Researcher: The target is a TNT domain-containing protein from Bacilli, possibly just one domain of it: MVDKAGKPITVDADLKAGQIIDRYGNSFGKFTSPVEDGNILAYDTRGLPYPESSKTYHQYEVVTDINLENVQKAYNKLSPVEQGKLANDMIKHKFSLEDIANPKSGKISKVFGAGGGTQIQLGTVVDWYEKLNLLKEVK

The starting design is a 94-residue minibinder: SRRRNRRAAREILRLLRRARRLARQAKAAPKGSPARRRFKRRAYRVKIRIGFLMKRYPGVLAFLSPRVNRKLRKIFDGQINEGPSEELLDIILD

Modelled complex:
């Protein structure tokens, strides 16, 4: 969904410990969807032009509430080497710890299928959330 | 078929080159200007055409290089930004 200027309409996702999100694709992407009460969004609602068979499926549990305090603590627990790698990625891909702490939610368009599902855009790729121990893969 | 997938792959490559040209033209225009908005919309429309080719010819991915496939995965990773955006320009040009 977009506003009058063509800008996507998003709200804060407010990810809390214990919540489950999922993704079709490897951990080097930042787009996920909620799994609420065990309900998995149909692939056709995910707005992807790929065949489902070309994608792996992954679920992740939120380890701790996603907020700036907890993201800062997670960053401080990284080794100096990993801190340096994340800092370099933040420059290269133009994101911050605040972005990591503030994922966005929005509705998926009908362009590549039924659409209408909810998408959660993380501040960086899932791989970094796993390394920060903010998400852990389940199943 | 193999023949149709090769044809689709060539068209996707042509469209990716066009999307890059449009993204550069958008970046050259002042932020907030009507010209920048027009180039962003055109780049977005090219993204959508690429997506329809991928959906119509799913075998096309085997005829594209790993580098092109990585680019497409970034462009089509999610649909929250369904519409012209500054992020799309950055992804295209990266």
């Amino acid at each position: 969904m977009v506003d009058k200027a063509g800008k996507p309409i998003t709200v804060d996702a407010d990810l809390k410990a214990g919540q489950i999100i999922d993704r079709y694709g490897n951990s080097f992407g930042k787009f996920t969807s909620p799994v609420e009460d065990g309900n998995i969004l149909a692939y056709d609602t995910r707005g992807l032009p790929y065949p489902e068979s070309s994608k792996t499926y992954h679920q992740y549990e939120v380890v701790t509430d996603i907020n700036l305090e907890n993201v800062q603590k997670a960053y401080n627990k990284l080794s100096p080497v990993e801190q340096g790698k994340l800092a370099n990625d933040m420059i290269k891909h133009k994101f911050s710890l605040e972005d990591i702490a503030n994922p966005k939610s929005g509705k998926i368009s009908k362009v590549f299928g039924a659409g209408g599902g909810t998408q959660i855009q993380l501040g960086t790729v899932v791989d970094w959330y796993e390394k920060l121990n903010l998400l852990k893969e389940v199943k | 078929s193999r023949r149709r997938n090769r044809r689709a792959a060539r068209e996707i490559l042509r469209l990716l080159r066009r999307a890059r040209r449009l993204a550069r033209q958008a970046k050259a225009a002042p932020k907030g200007s009507p010209a920048r908005r027009r180039f962003k919309r055109r780049a977005y429309r090219v993204k959508i055409r690429i997506g329809f080719l991928m959906k119509r010819y799913p075998g096309v991915l085997a005829f594209l290089s790993p580098r092109v496939n990585r680019k497409l995965r970034k462009i089509f990773d999610g649909q929250i930004n369904e519409g012209p955006s500054e992020e799309l320009l950055d992804i295209i040009l990266d």

How does it sit?

Modeller: Every structure and outcome here is computed, and none is measured. Binder helices 2 to 4 cover target P49, Y50, P51, V111 and F112. In the following loop, binder D77 forms a salt bridge with target R23, while the backbones of binder Q79 and I80 hydrogen-bond to target Q119. In helix 5, binder E87 pairs with target K30.

Researcher: The first design has F to V at position 52, in helix 2, and G to A at position 83, in the loop. The phenylalanine rests on target F112, and the glycine grazes target V2. In which direction does this push binding?

Modeller: Upward, as predicted, so both replacements enter the running best. The valine only brushes target F112, while the alanine meets target P8. That added contact may help, but the two effects cannot be separated.

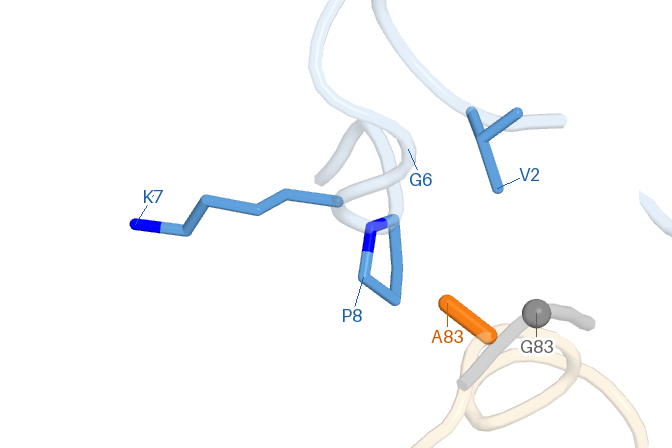
G to A at position 83, with the old residue gray, the new one orange, and target V2, G6, K7 and P8 blue. The close-ups each come from a single predicted structure, whose polar contacts are dashed; the discussion ignores those that don't recur across predictions.

Researcher: Next come D to E at position 77 and Q to H at position 79. Besides its salt bridge, the aspartate touches target F31 and bonds to the target K30 backbone. The glutamine lies against target G47, I108 and F112. Up, down, or flat?

Modeller: Far down in predicted binding, with no reliable placement of the binder. The loop may need an exact fit that either replacement could spoil.

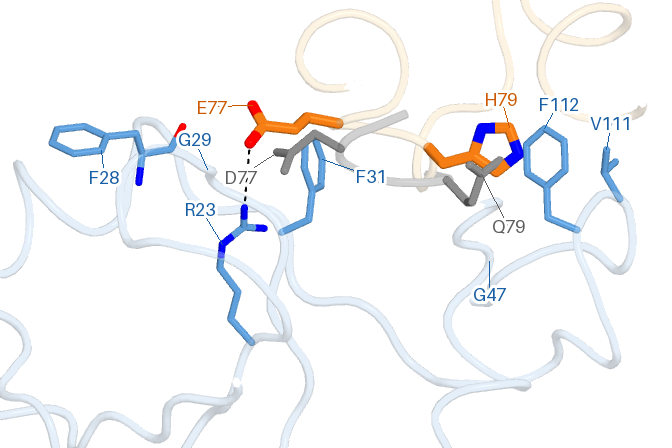
Q to H at position 79 and D to E at position 77, near target R23, F31, G47 and F112.

Researcher: Take Q to K at position 79, that same glutamine, with E to F at position 87, the partner of target K30. Does this design gain or lose affinity?

Modeller: It is predicted to lose a great deal, and its pose is uncertain. Removing the salt bridge or putting a charge near nonpolar target residues could each be responsible.

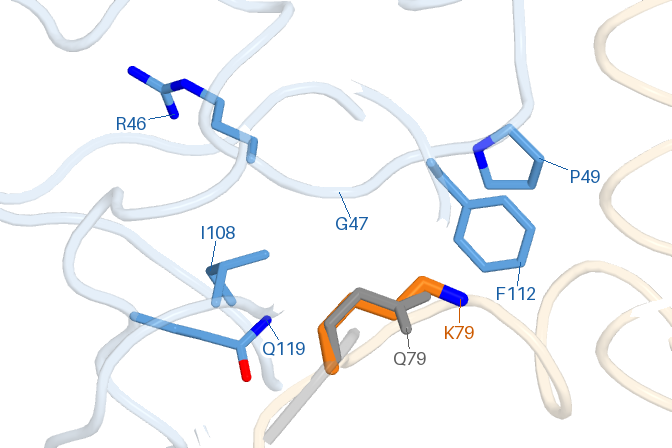
Q to K at position 79, near target G47, I108, F112 and Q119.

Researcher: In helix 3, binder P58 sits against target P51. Is P to L at position 58 a good or bad idea?

Modeller: A bad one for predicted binding, which drops sharply. No trustworthy pose emerges, but proline's compact ring or backbone constraint probably matters here.

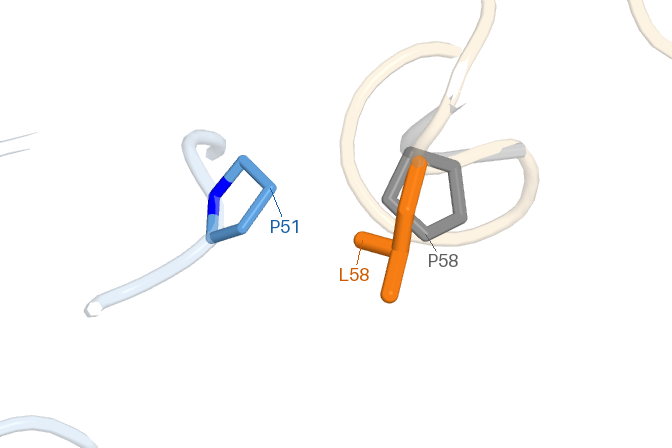
P to L at position 58, beside target P51.

Researcher: Now G to I at position 51, where helix 2 skims target P49 and F112, plus D to T at position 77, the partner of target R23. Which way does affinity move?

Modeller: Steeply downward in the prediction, with no dependable pose. Threonine cannot form the salt bridge, and isoleucine may crowd the helix against the target.

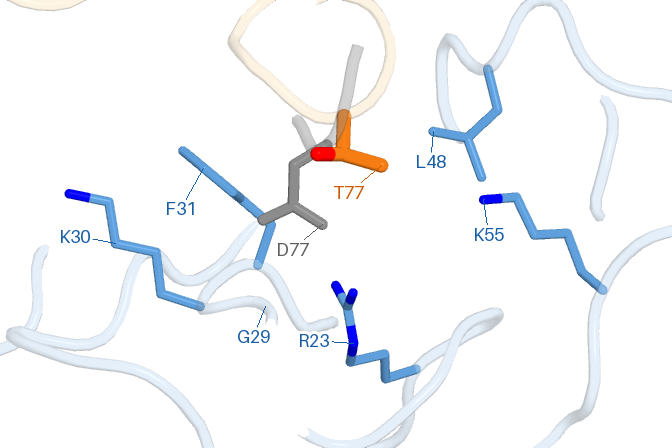
D to T at position 77, laid onto the earlier design's pose, with target R23, K30 and F31.

Researcher: Consider R to D at position 73, in helix 4, and I to F at position 80. The arginine's backbone bonds to target Y50, and the isoleucine contacts target F31, G106, Q119 and Q121. Is this a worse binder than the running best?

Modeller: No, it is predicted to bind better, and both replacements carry forward. Binder D73 keeps the backbone bond, adds a hydrogen bond to target Y50 and forms a salt bridge with target K55. Binder F80 reaches target P8 and T10, and binder F76 gains target Y50. Placing an acid near a lysine plausibly helps, though neither replacement is isolated.

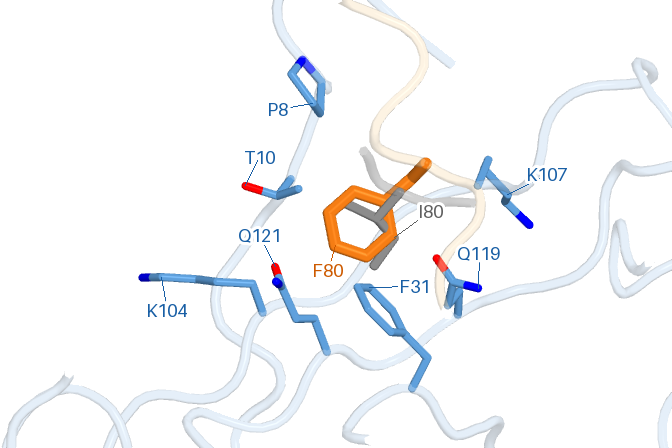
I to F at position 80, near target P8, T10, F31, Q119 and Q121.

Researcher: In helix 4, binder F76 nestles among target P49, Y50 and F112. Where does F to K at position 76 push binding, together with D to A at position 77, opposite target R23?

Modeller: Far downward, by prediction, leaving the pose unresolved. Losing both aromatic packing and a salt bridge is the likely cause.

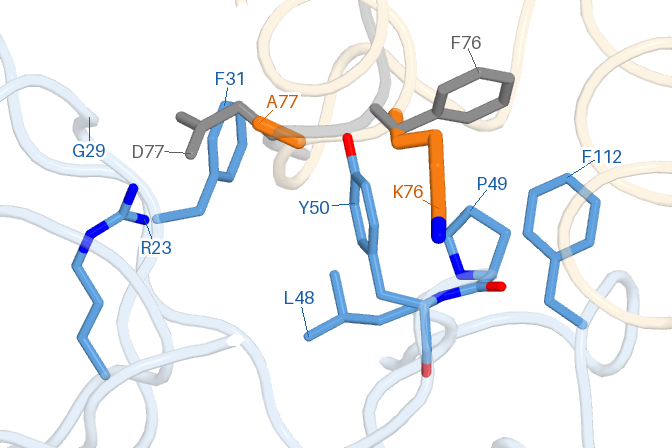
F to K at position 76 and D to A at position 77, laid onto the earlier design's pose, with target R23, P49, Y50 and F112.

Researcher: In helix 2, binder M54 leans on target P49 and Y50. Up, down, or flat after M to I at position 54?

Modeller: Predicted binding goes up, making this the running best. Isoleucine keeps the same partners, while binder K55 gains target P49 and binder E82 gains target M1. A less flexible, branched hydrophobic side chain may fit those rings better.

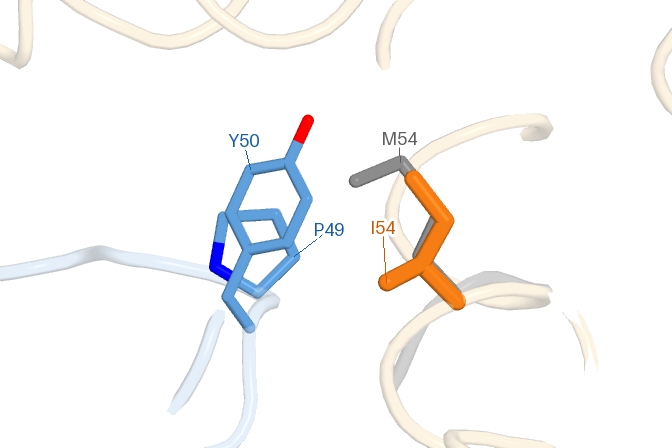
M to I at position 54, beside target P49 and Y50.

Researcher: Another design has L to R at position 72, whose helix 4 backbone bonds to target Y50, and D to E at position 77, facing target R23. Is affinity gained or lost?

Modeller: Much of the predicted affinity is lost, and the binder cannot be placed with confidence. Glutamate keeps the charge but may be too long, though the arginine could also disturb helix 4.

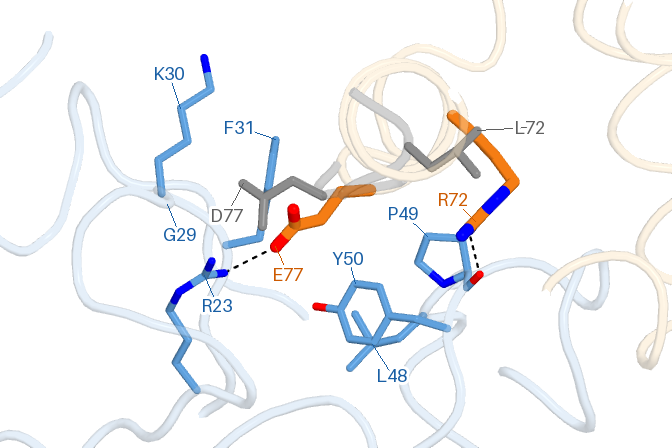
D to E at position 77 and L to R at position 72, near target R23, F31 and Y50.

Researcher: In the running best, binder F80 spans target T10, F31, S105, G106, Q119 and Q121. Is F to R at position 80 a good or bad idea?

Modeller: Neither, as predicted binding holds about steady. Arginine merely grazes target F31, and binder K55 loses its bond to the target F112 backbone. The contacts don't explain this tolerance. The running best keeps phenylalanine.

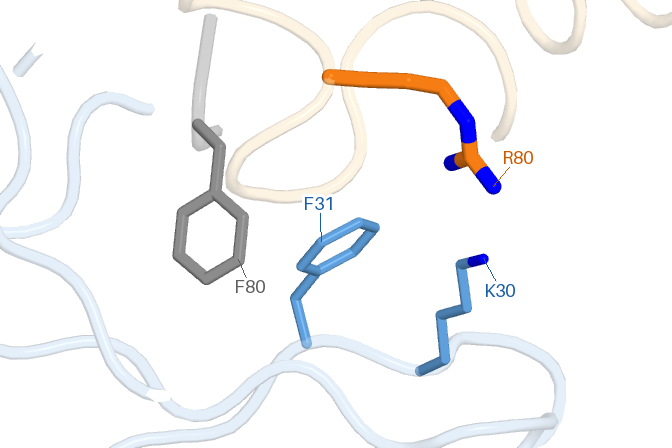
F to R at position 80, with the old binder laid onto the new pose, near target K30 and F31.

Researcher: Which way does affinity move with G to Y at position 51, where glycine lightly meets target P49 and F112?

Modeller: Downward, as modelled. Tyrosine presses on both and bonds to the target G113 backbone. Target F112 gains binder Y44 and K47 but loses binder K55 and F76, so the added bulk seems to displace more useful packing.

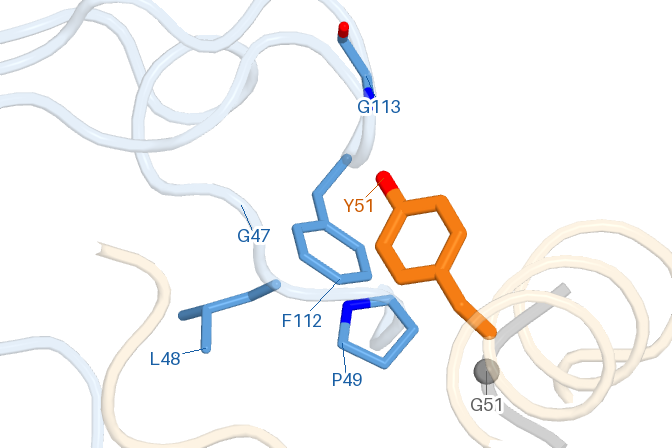
G to Y at position 51, near target P49, F112 and G113.

Researcher: In helix 2, binder I48 covers target V111 and F112. Is the design worse after I to F at position 48?

Modeller: No, it is expected to bind about the same, and the running best stands. The ring keeps both partners, suggesting that extra hydrophobic bulk adds little.

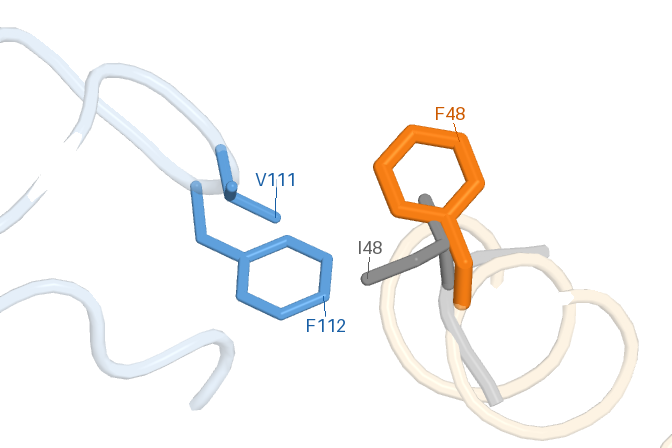
I to F at position 48, beside target V111 and F112.

Researcher: Now I to Q at position 54, which rests on target P49 and Y50, and E to Q at position 82, a loop residue against target M1, V2 and S109. In which direction is binding pushed?

Modeller: Downward, in the prediction. Binder Q54 keeps only target P49, and binder Q82 shifts to target V111. Binder L61 leaves target Y50, which also loses its bonds to the backbones of binder L72 and D73. A polar residue may loosen this patch, though either replacement could contribute.

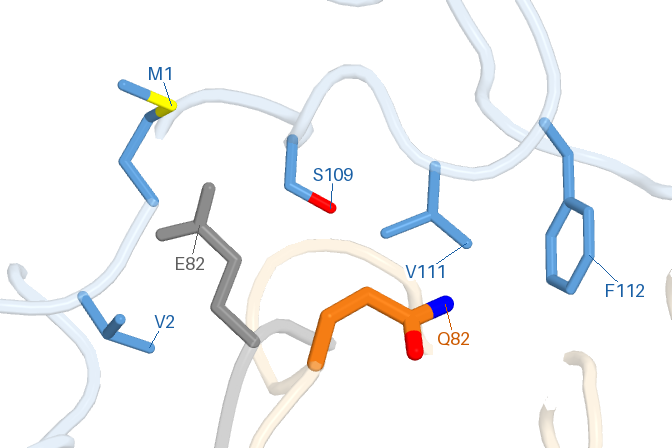
E to Q at position 82, near target M1, V2, S109 and V111.

Researcher: Take F to I at position 80, with its broad contact around target F31 and Q119, and E to P at position 82, which bonds to the target M1 backbone. Up, down, or flat?

Modeller: Roughly flat, as computed, so neither is kept. Isoleucine retains target F31, G106 and Q119, and proline retains target V2 and S109. A new backbone bond between binder Q79 and target S109 may offset the lost contacts.

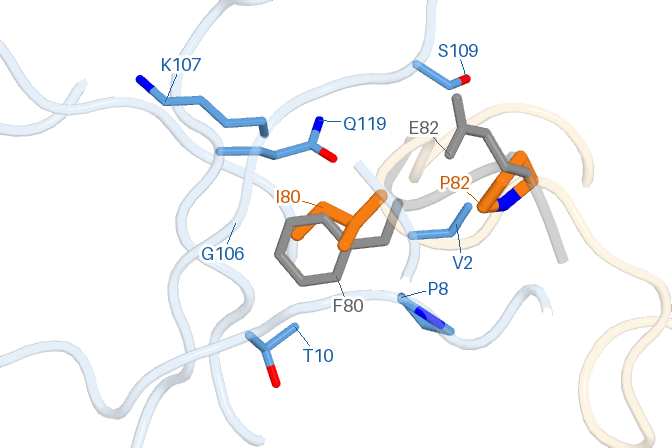
F to I at position 80 and E to P at position 82, near target V2, G106, S109 and Q119.

Researcher: What about I to A at position 54, against target P49 and Y50, with D to E at position 77, against target R23, G29, K30 and F31? Does it gain or lose affinity?

Modeller: It is predicted to lose heavily. Alanine touches only target Y50. Glutamate keeps the salt bridge and target F31, but loses target G29 and the bond to the K30 backbone. Charge alone may be insufficient, although the smaller alanine could share the blame.

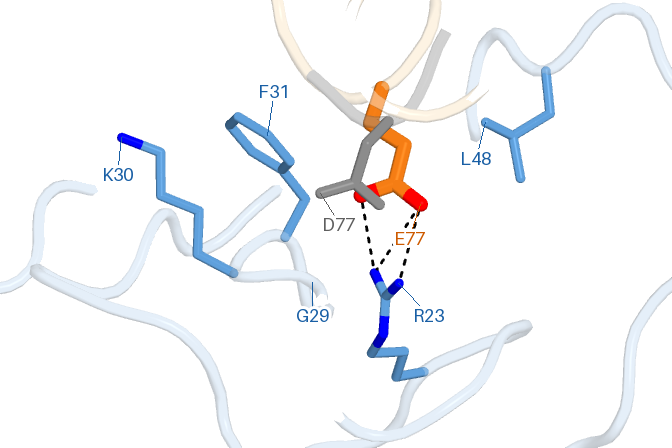
D to E at position 77, near target R23, G29, K30 and F31.

Researcher: Next are I to L at position 48, on target V111 and F112, and D to M at position 90, where helix 5 brushes target K94. Good idea or bad?

Modeller: Neither. Predicted binding is about level, and the running best stays. Leucine gives up target V111 while methionine settles against target K94, perhaps an even trade.

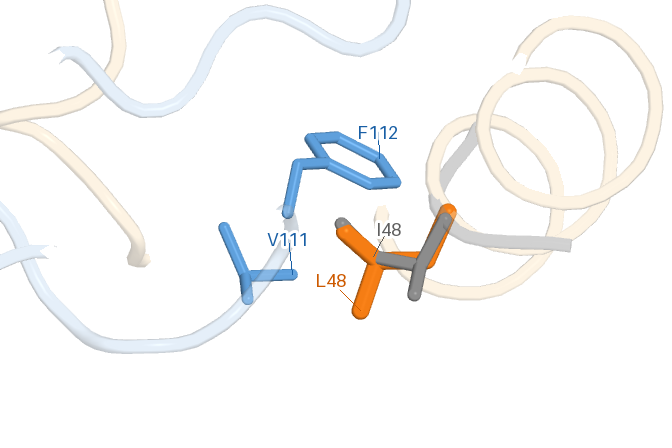
I to L at position 48, beside target V111 and F112.

Researcher: And I to L at position 48, again at target V111 and F112, with F to V at position 80, removing the ring near target F31 and Q119? Which way does affinity move?

Modeller: Predicted affinity stays about where it is, so neither carries forward. Leucine touches only target F112, and valine only target F31. Both positions appear forgiving.

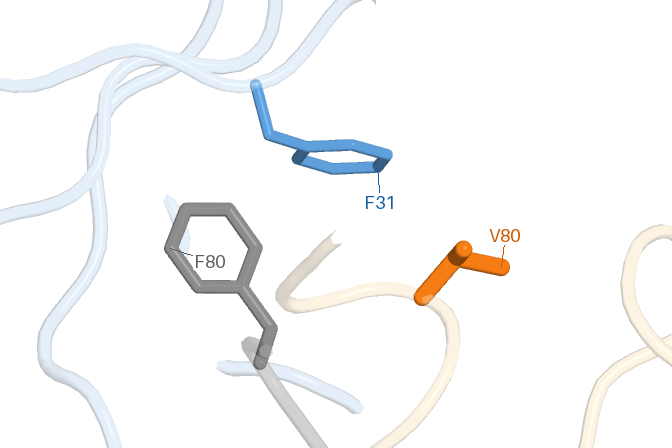
F to V at position 80, with the old binder laid onto the new pose, beside target F31.

Researcher: Consider D to L at position 77, the partner of target R23, and N to S at position 81, a loop residue with no consistent target contact. Is this worse than the running best?

Modeller: Yes, it is predicted to bind far worse. Leucine bonds to target R23 only through its backbone and lies against target L48, Y50 and K55. Serine grazes target F31, and binder Q79 loses target G47, I108 and its bond to target Q119. Losing the aspartate probably unseats the loop, though serine's share is unknown.

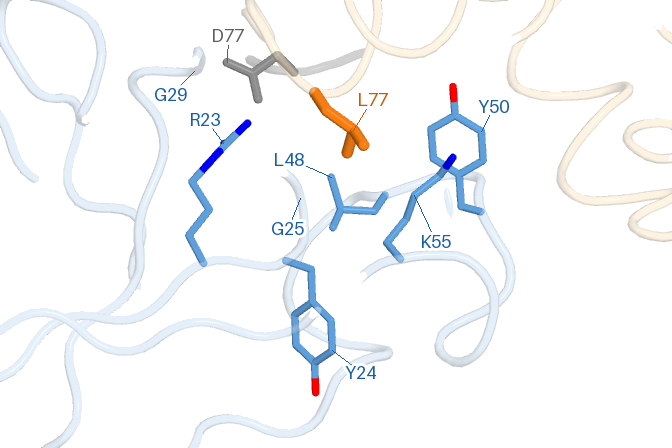
D to L at position 77, near target R23, L48, Y50 and K55.

Researcher: Binder E82 contacts target M1, V2 and S109. Where does E to D at position 82 push binding?

Modeller: Hardly anywhere, by prediction, so glutamate stays. The shorter acid trades those contacts for a hydrogen bond to target S109, which may compensate.

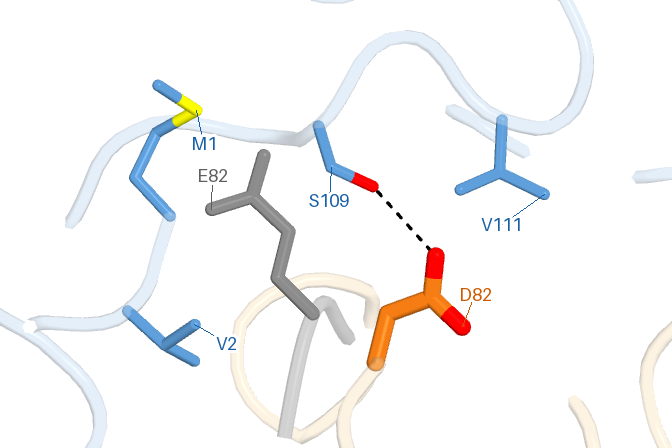
E to D at position 82, near target M1, V2, S109 and V111.

Researcher: Which design is best overall?

Modeller: The one combining F to V at position 52, M to I at position 54, R to D at position 73, I to F at position 80 and G to A at position 83. It has a confidently modelled interface and is predicted to bind far better than the start: SRRRNRRAAREILRLLRRARRLARQAKAAPKGSPARRRFKRRAYRVKIRIGVLIKRYPGVLAFLSPRVNRKLDKIFDGQFNEAPSEELLDIILD

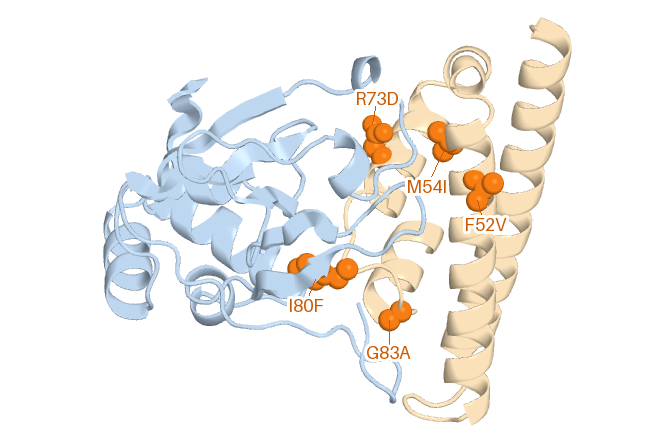
The whole final complex, with the target pale blue, the binder pale orange and side chains that differ from the start as orange spheres.

Researcher: What does this target want from a binder?

Modeller: The predictions favor nonpolar cover for target P49, Y50, P51 and F112, supplied by binder I54, P58, L61 and F76. They also favor acids facing its basic residues: binder D73 at target K55, binder D77 at target R23 and binder E87 at target K30. Every design replacing binder D77 or Q79 fares far worse, even with glutamate at 77, although each includes a second replacement.

Binder positions 48, 80 and 82 tolerate variety, with only hydrophobic residues tried at 48. The predictions favor keeping the loop's short aspartate and neutral glutamine, and avoiding bulk at binder position 51, loss of proline at 58 and, less certainly, polar side chains at 54 or 76.